Substitutions in a minibinder designed against adenylate kinase

The binder covered a broad surface of adenylate kinase from a DPANN-group organism, running from a hydrophobic patch of helix and loop, across a cleft rich in basic side chains, to a charged rim. Nothing here rests on a binding measurement: every structure and every effect was computed.

Target sequence: MRIIILGPPGSGKGTIAEKLAKELKLFHFSPGELLREEVQKQTTLGKEIKQYLDKGELVPNAFVTQLVKLELKNKKNFILDGFPRSLEQAKDIDDLKITIVFAMDVSETIVLKRLAQRRICATGEHTYHRTILPPKKKGICDYDGTKLIQRKDDKPSTIKERFKVYRKETIPVIQYFKRKKLLDIIDGTQDPETVYTTVKRILHT

Starting binder sequence: SLKEKFKKLFKKIFDLLKNLGKKSPDEDRRILDKLNKELKKLSKGLTKEDKKMKKGIREMIFMVWDYVDDRE

Backbone model:
Amino acid sequence: MRIIILGPPGSGKGTIAEKLAKELKLFHFSPGELLREEVQKQTTLGKEIKQYLDKGELVPNAFVTQLVKLELKNKKNFILDGFPRSLEQAKDIDDLKITIVFAMDVSETIVLKRLAQRRICATGEHTYHRTILPPKKKGICDYDGTKLIQRKDDKPSTIKERFKVYRKETIPVIQYFKRKKLLDIIDGTQDPETVYTTVKRILHT
Amino acid sequence: SLKEKFKKLFKKIFDLLKNLGKKSPDEDRRILDKLNKELKKLSKGLTKEDKKMKKGIREMIFMVWDYVDDRE
């Protein structure tokens, strides 16, 4: 089972990917997580990343794809979370023989509303959302008991920019996989459990 | 110079990756927002290669940002 999950910022795609990977025993790949691990563990690949950056050179787009393929080399069952992010990357992984692509459908307006409902504990370690990820006790962090606050510098302009880039660069990826008859569009406006149930139902079809 | 500004952004991205998840997600998001704003300011006099560099740096920032957002 070789799954891709795509979605705009704030769509909750990572939550769905993590649940699928755990329940179906899939290798969960996220490019941001990979970069973090390779750099922090000072792997051969992490040292190569450092060399590019020290020279002031761009980590090539093909290098990110090579990292994906290297990580998945011995994995038959996986979920790619937020990769590919461009049509070039999508074409570069045709040899991975993806079986299904899920695209989370959620509007910018709904994501902006979710951002307005974000609350954090005093240390910033724990994040909540009033409707989709509420604390057990209203206004109180489940882990440290501190009062939840709204982050004053949450700015819609940054999320709008990330949405704009997603529409420009990742929508062509969705169309590419639709043409290959691998695409299923998922209503991302529902609560995480409903979204997860929908995805599982499609996978059993 | 523009090339030196790109190198400084790369170094900050590498430092972010070294420390990612060791503090709070809120601090990681704040750093990502600052890096993205610095990158956007590099908007004048860009050659084709500079535009490719800028797009690649933005891609790295957004990949890391998605990871941070998905781990809250």

The binder had 72 residues in three helices. In helix 1, F10, F14 and L17 lay against the target's hydrophobic patch, which included L35, V39, L53 and L58. Helix 2 met the rim around target R151 and E161, while helix 3 placed D66, D69 and D70 near target K13, R85 and R162. Each variant was made from, and compared with, the best design so far, called the baseline. Substituted positions always belong to the binder.

The first variant combined K to H at position 7, R to V at position 29 and F to L at position 62, and was about level by the score. H7 hydrogen-bonded to the backbone of target L53, and V29 removed a positive charge near target R118. L62 kept the contact with target V165 but no longer reached E161 or R162. Gains and losses may have cancelled, and the baseline was retained.

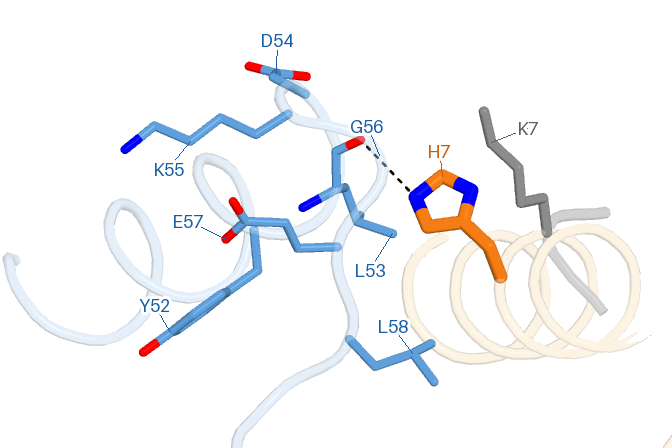
K to H at position 7 near target L53, G56 and L58, with the old side chain gray, the new one orange and target residues blue. Throughout, dashed lines are the polar contacts of just the one model drawn; the text goes by what most predictions agree on, which may be fewer bonds.

Substituting K to R at position 7, R to N at position 29, F to L at position 62 and R to G at position 71 was predicted to impair binding. R7 still touched target G56, but N29 had no stable partner, G71 gave up a salt bridge to target E33, and the binder shifted. L62 had been tolerated in the previous variant, so the other substitutions or the combination were likelier causes.

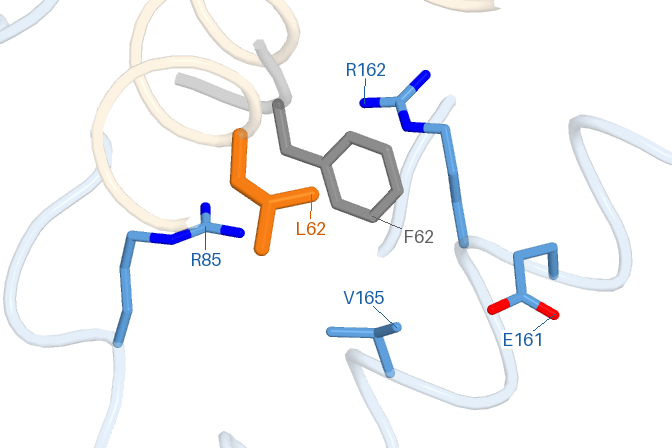
F to L at position 62, with target R85, E161, R162 and V165.

The next variant carried L to Y at position 17, N to D at position 19, D to E at position 66 and Y to F at position 67. It was far inferior by the score and could not be placed reliably on the target. Tyrosine may have been too bulky where L17 met target L35 and V39, but the set also lengthened an acid that bridged three basic target residues and removed the hydroxyl of Y67, which had hydrogen-bonded to target R36.

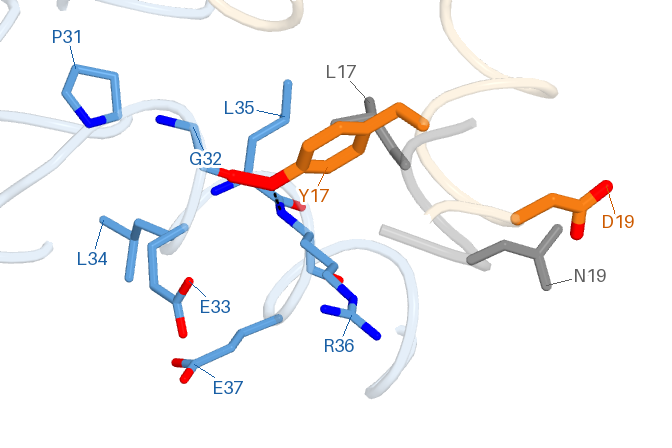
L to Y at position 17 and N to D at position 19, with target L35, R36 and E37.

Together, K to G at position 7, L to F at position 17, K to R at position 55 and R to A at position 58 were predicted to impair binding severely. No dependable complex emerged. A ring at position 17 was again a suspect, although glycine can also loosen a helix, and alanine could not keep the salt bridge from R58 to target E169.

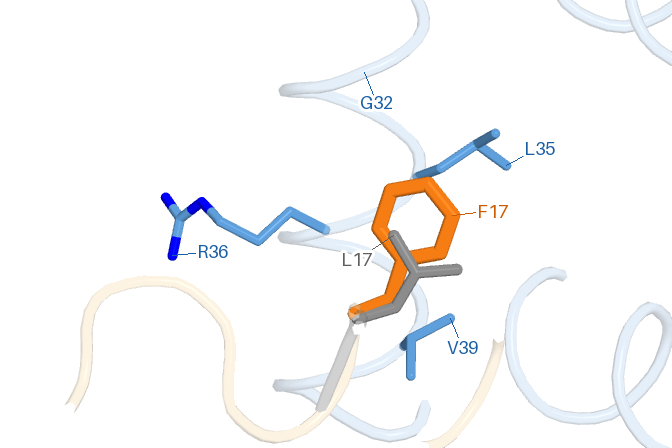
L to F at position 17, with target L35, R36 and V39.

With F to N at position 14, L to I at position 17, K to V at position 18 and D to S at position 66, the design was greatly inferior by the score. Its placement was uncertain, so no new contacts could be assigned. Two losses were plausible: the ring of F14 against target V39, K50 and L53, and the charge that paired D66 with target K13, R85 and R162.

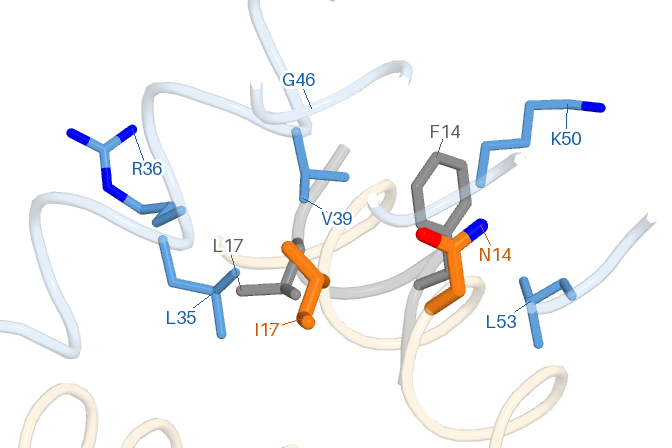
L to I at position 17 and F to N at position 14, with target L35, V39, K50 and L53.

K to Q at position 23 left predicted binding essentially unchanged. Both side chains only grazed target E125, suggesting that this loop charge contributed little. The starting design remained the baseline.

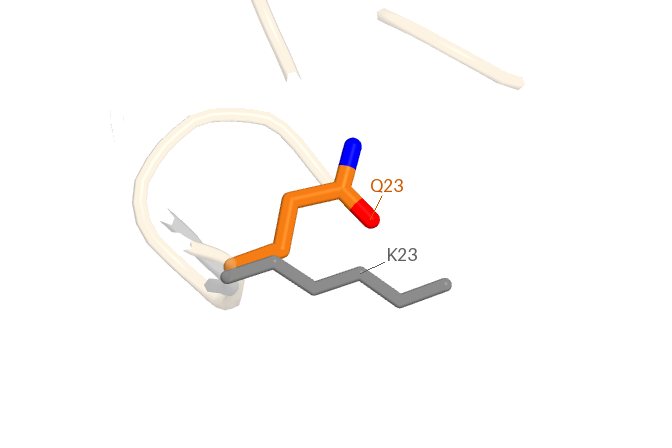
K to Q at position 23, with no target residue near enough to draw.

L to K at position 20 was predicted to impair binding sharply. The leucine had rested against target R36 while its backbone hydrogen-bonded to target Q40. Lysine held neither contact, and the backbone bond from binder K18 to Q40 also disappeared. A positive charge beside the arginine probably unseated this end of helix 1.

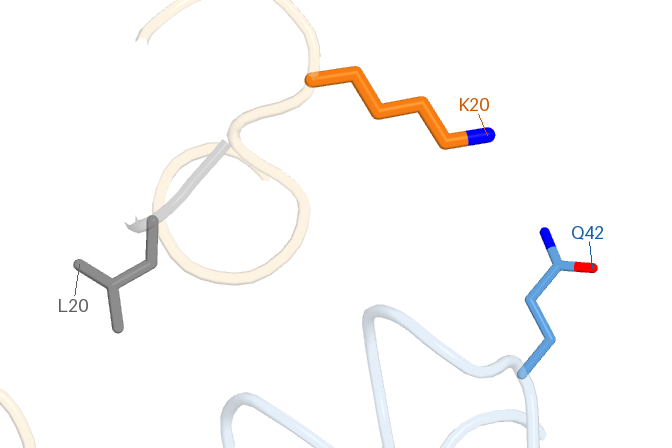
L to K at position 20 near target Q42, with the old binder laid onto the new pose.

M to A at position 63 was superior by the score and became the baseline. Methionine had pressed against target P31 and R85, whereas alanine only brushed P31 and G32. The smaller side chain may have relieved crowding beneath helix 3. Binder F10 and F14 also gained contact with target I49, but they had done so in earlier variants that brought no improvement.

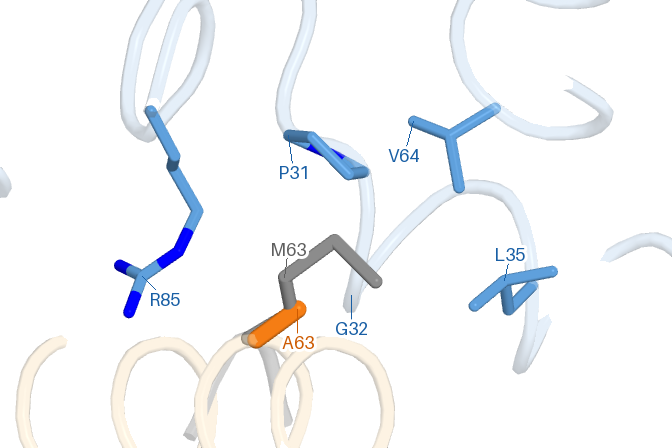
M to A at position 63, with target P31, G32 and R85.

For F to Y at position 62, the score showed no appreciable difference, and the baseline stood. The ring stayed on target V165 and exchanged target R162 for R85, so the site apparently accommodated a hydroxyl without rewarding it.

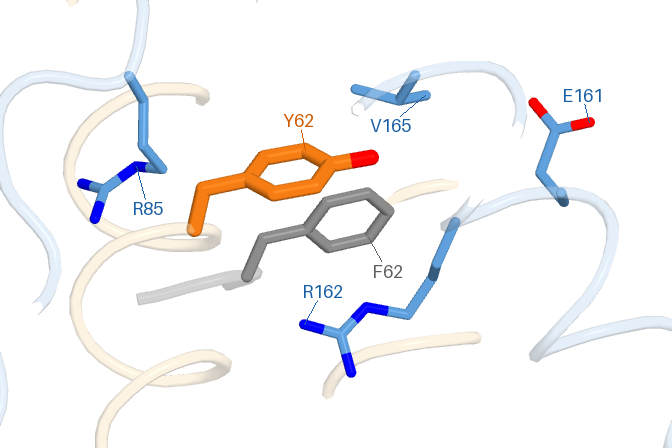
F to Y at position 62, with target R85, R162 and V165.

A variant with F to D at position 14, M to L at position 53 and R to A at position 58 was much inferior by the score. Aspartate touched only target L53, losing V39, I49 and K50. The binder's new leucine kept the contact with target L58, and A58 lost the salt bridge to target E169. A short, charged group on the hydrophobic patch was the likeliest problem, though it was not tested alone.

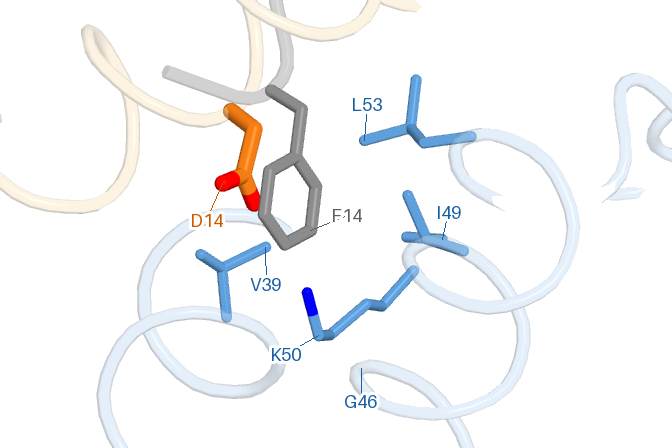
F to D at position 14, with target V39, I49, K50 and L53.

F to V at position 10, K to E at position 37 and F to K at position 62 jointly were predicted to impair binding greatly. Valine retained target L53 and V59 but fell short of I49 and L58. E37 found no lasting partner, and K62 left target V165 for a salt bridge with E169. The new ion pair apparently could not make up for two missing rings.

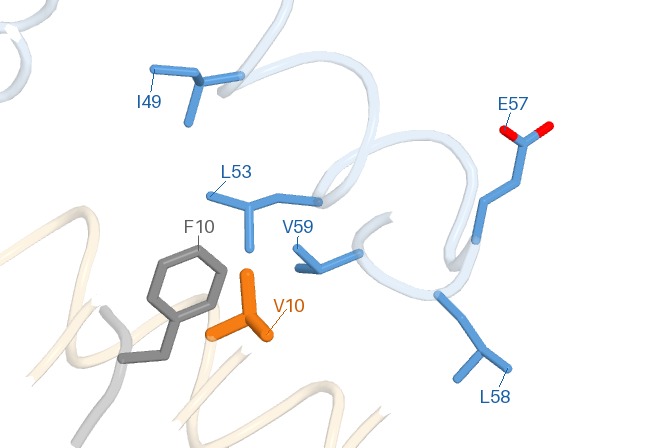
F to V at position 10, with target I49, L53, L58 and V59.

Another variant brought L to M at position 17, K to E at position 18, V to A at position 64 and D to Q at position 70, and was inferior by the score. M17 kept target L35 and V39 but lost R36, and Q70 lost the salt bridge to target K13. Contacts at positions 18 and 64 were unchanged, and the cost could not be traced to one substitution.

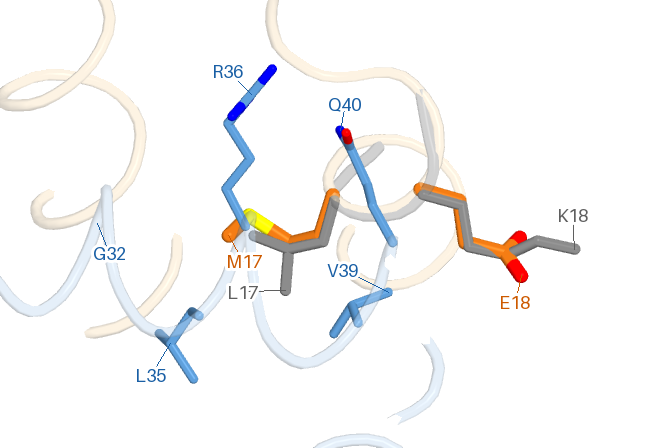
L to M at position 17 and K to E at position 18, with target L35, R36, V39 and Q40.

Combining K to Q at position 7, P to K at position 25, M to P at position 53 and D to Q at position 69 was predicted to impair binding heavily. The binder took no well-defined position on the target. Proline could have disrupted helix 3 where methionine had met target L58, and glutamine could not reproduce the salt bridge from D69 to target R162.

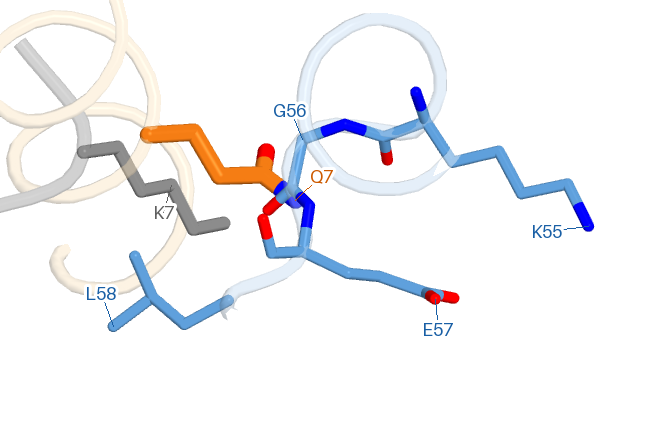
K to Q at position 7 near target G56 and L58, with the variant laid onto the earlier pose.

On its own, F to L at position 14 was inferior by the score. Leucine still met target V39 and L53 but missed I49 and K50. Hydrophobicity alone therefore seemed insufficient at a site that an aromatic ring could span.

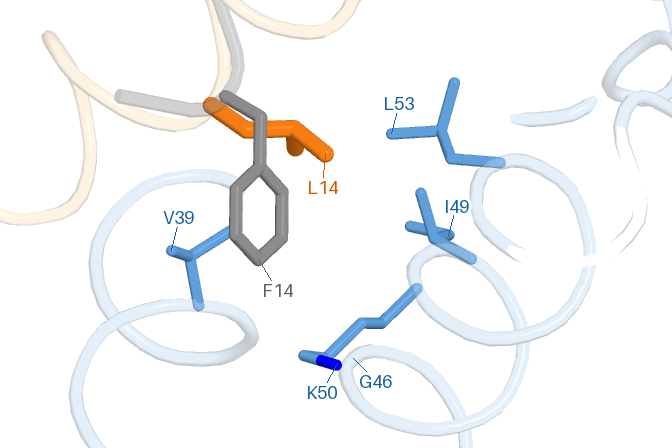
F to L at position 14, with target V39, I49, K50 and L53.

F to Y at position 14, N to F at position 36, W to F at position 65 and D to S at position 70 were together predicted to improve binding, and all entered the baseline. Y14 preserved the contacts of the phenylalanine. Where N36 had lacked a stable partner in the preceding baseline, F36 lay against target T158, E161 and R162, plausibly covering their nonpolar portions. F65 kept R162 but left T158. S70 gave up the salt bridge to target K13, along with an unfavorable approach to target D81. The individual contributions were not separated.

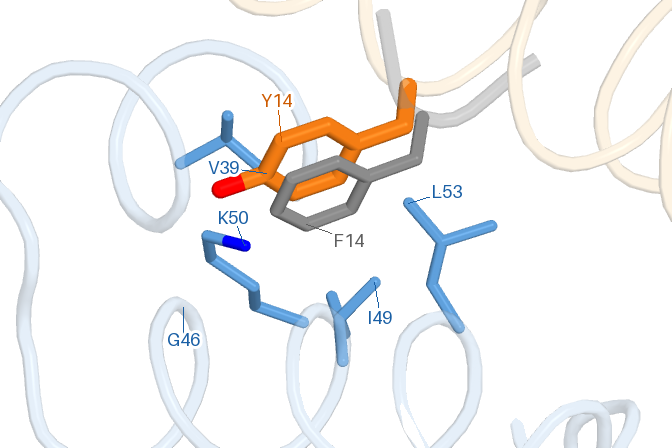
F to Y at position 14, with target V39, I49, K50 and L53.

The variant with K to R at position 3, R to S at position 58 and E to D at position 59 was superior by the score and was carried forward. Where lysine had scarcely reached target G56, R3 hydrogen-bonded to its backbone. D59 kept the hydrogen bond to target Q89, added a salt bridge to target R85 and touched target V64. S58 lost the salt bridge to target E169, which was thus dispensable in this combination.

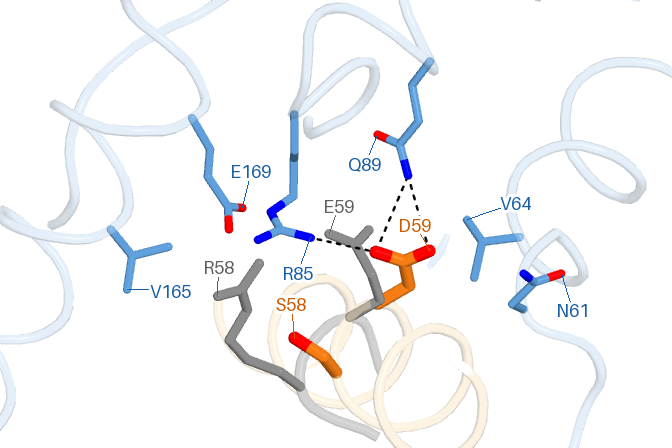
E to D at position 59 and R to S at position 58, with target V64, R85, Q89 and E169.

F to Q at position 62 was predicted to impair binding strongly and was not kept. Glutamine stayed near target R85 but lost V165, and a salt bridge between binder R30 and target D153 also vanished. Leucine and tyrosine had both retained V165, whereas lysine had not, suggesting that this valine needed a hydrophobic partner.

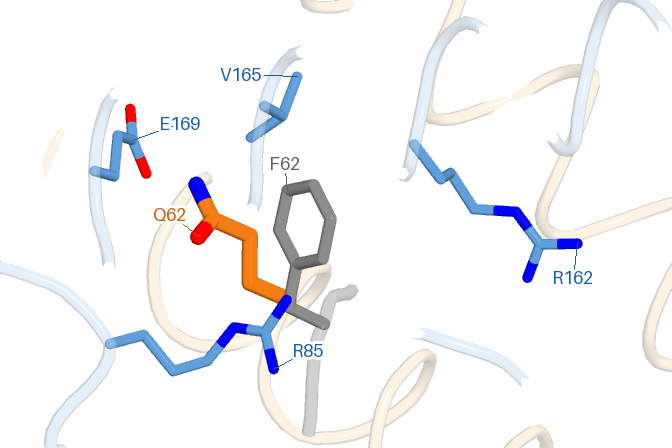
F to Q at position 62, with target R85, R162 and V165.

The best design overall was far superior to the start by the score, with a confidently modelled interface. It carried R3, Y14, F36, S58, D59, A63, F65 and S70.

Final binder sequence: SLREKFKKLFKKIYDLLKNLGKKSPDEDRRILDKLFKELKKLSKGLTKEDKKMKKGISDMIFAVFDYVDSRE

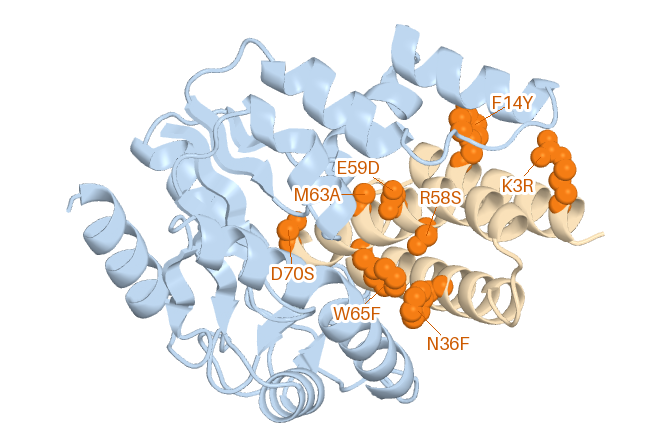
The final complex, with the target pale blue, the binder pale orange and side chains that differ from the start as orange spheres.

The predictions favored broad hydrophobic cover of the target patch formed by L35, V39, I49, L53 and L58. That meant an aromatic ring at binder position 14, leucine at position 20 beside target R36 and, on evidence from combined substitutions only, phenylalanine at position 10 and leucine at position 17. Across the cleft, they favored a small residue at position 63 over target P31 and a large hydrophobic one at position 62 against target V165. The best design also had a ring at position 36 and acids at positions 59, 66 and 69 facing target R85, K13 and R162, although none was tested alone. The predictions argued against lysine at position 20, smaller side chains at position 14, glutamine or lysine at position 62 and, less certainly, rings at position 17 or proline within helix 3.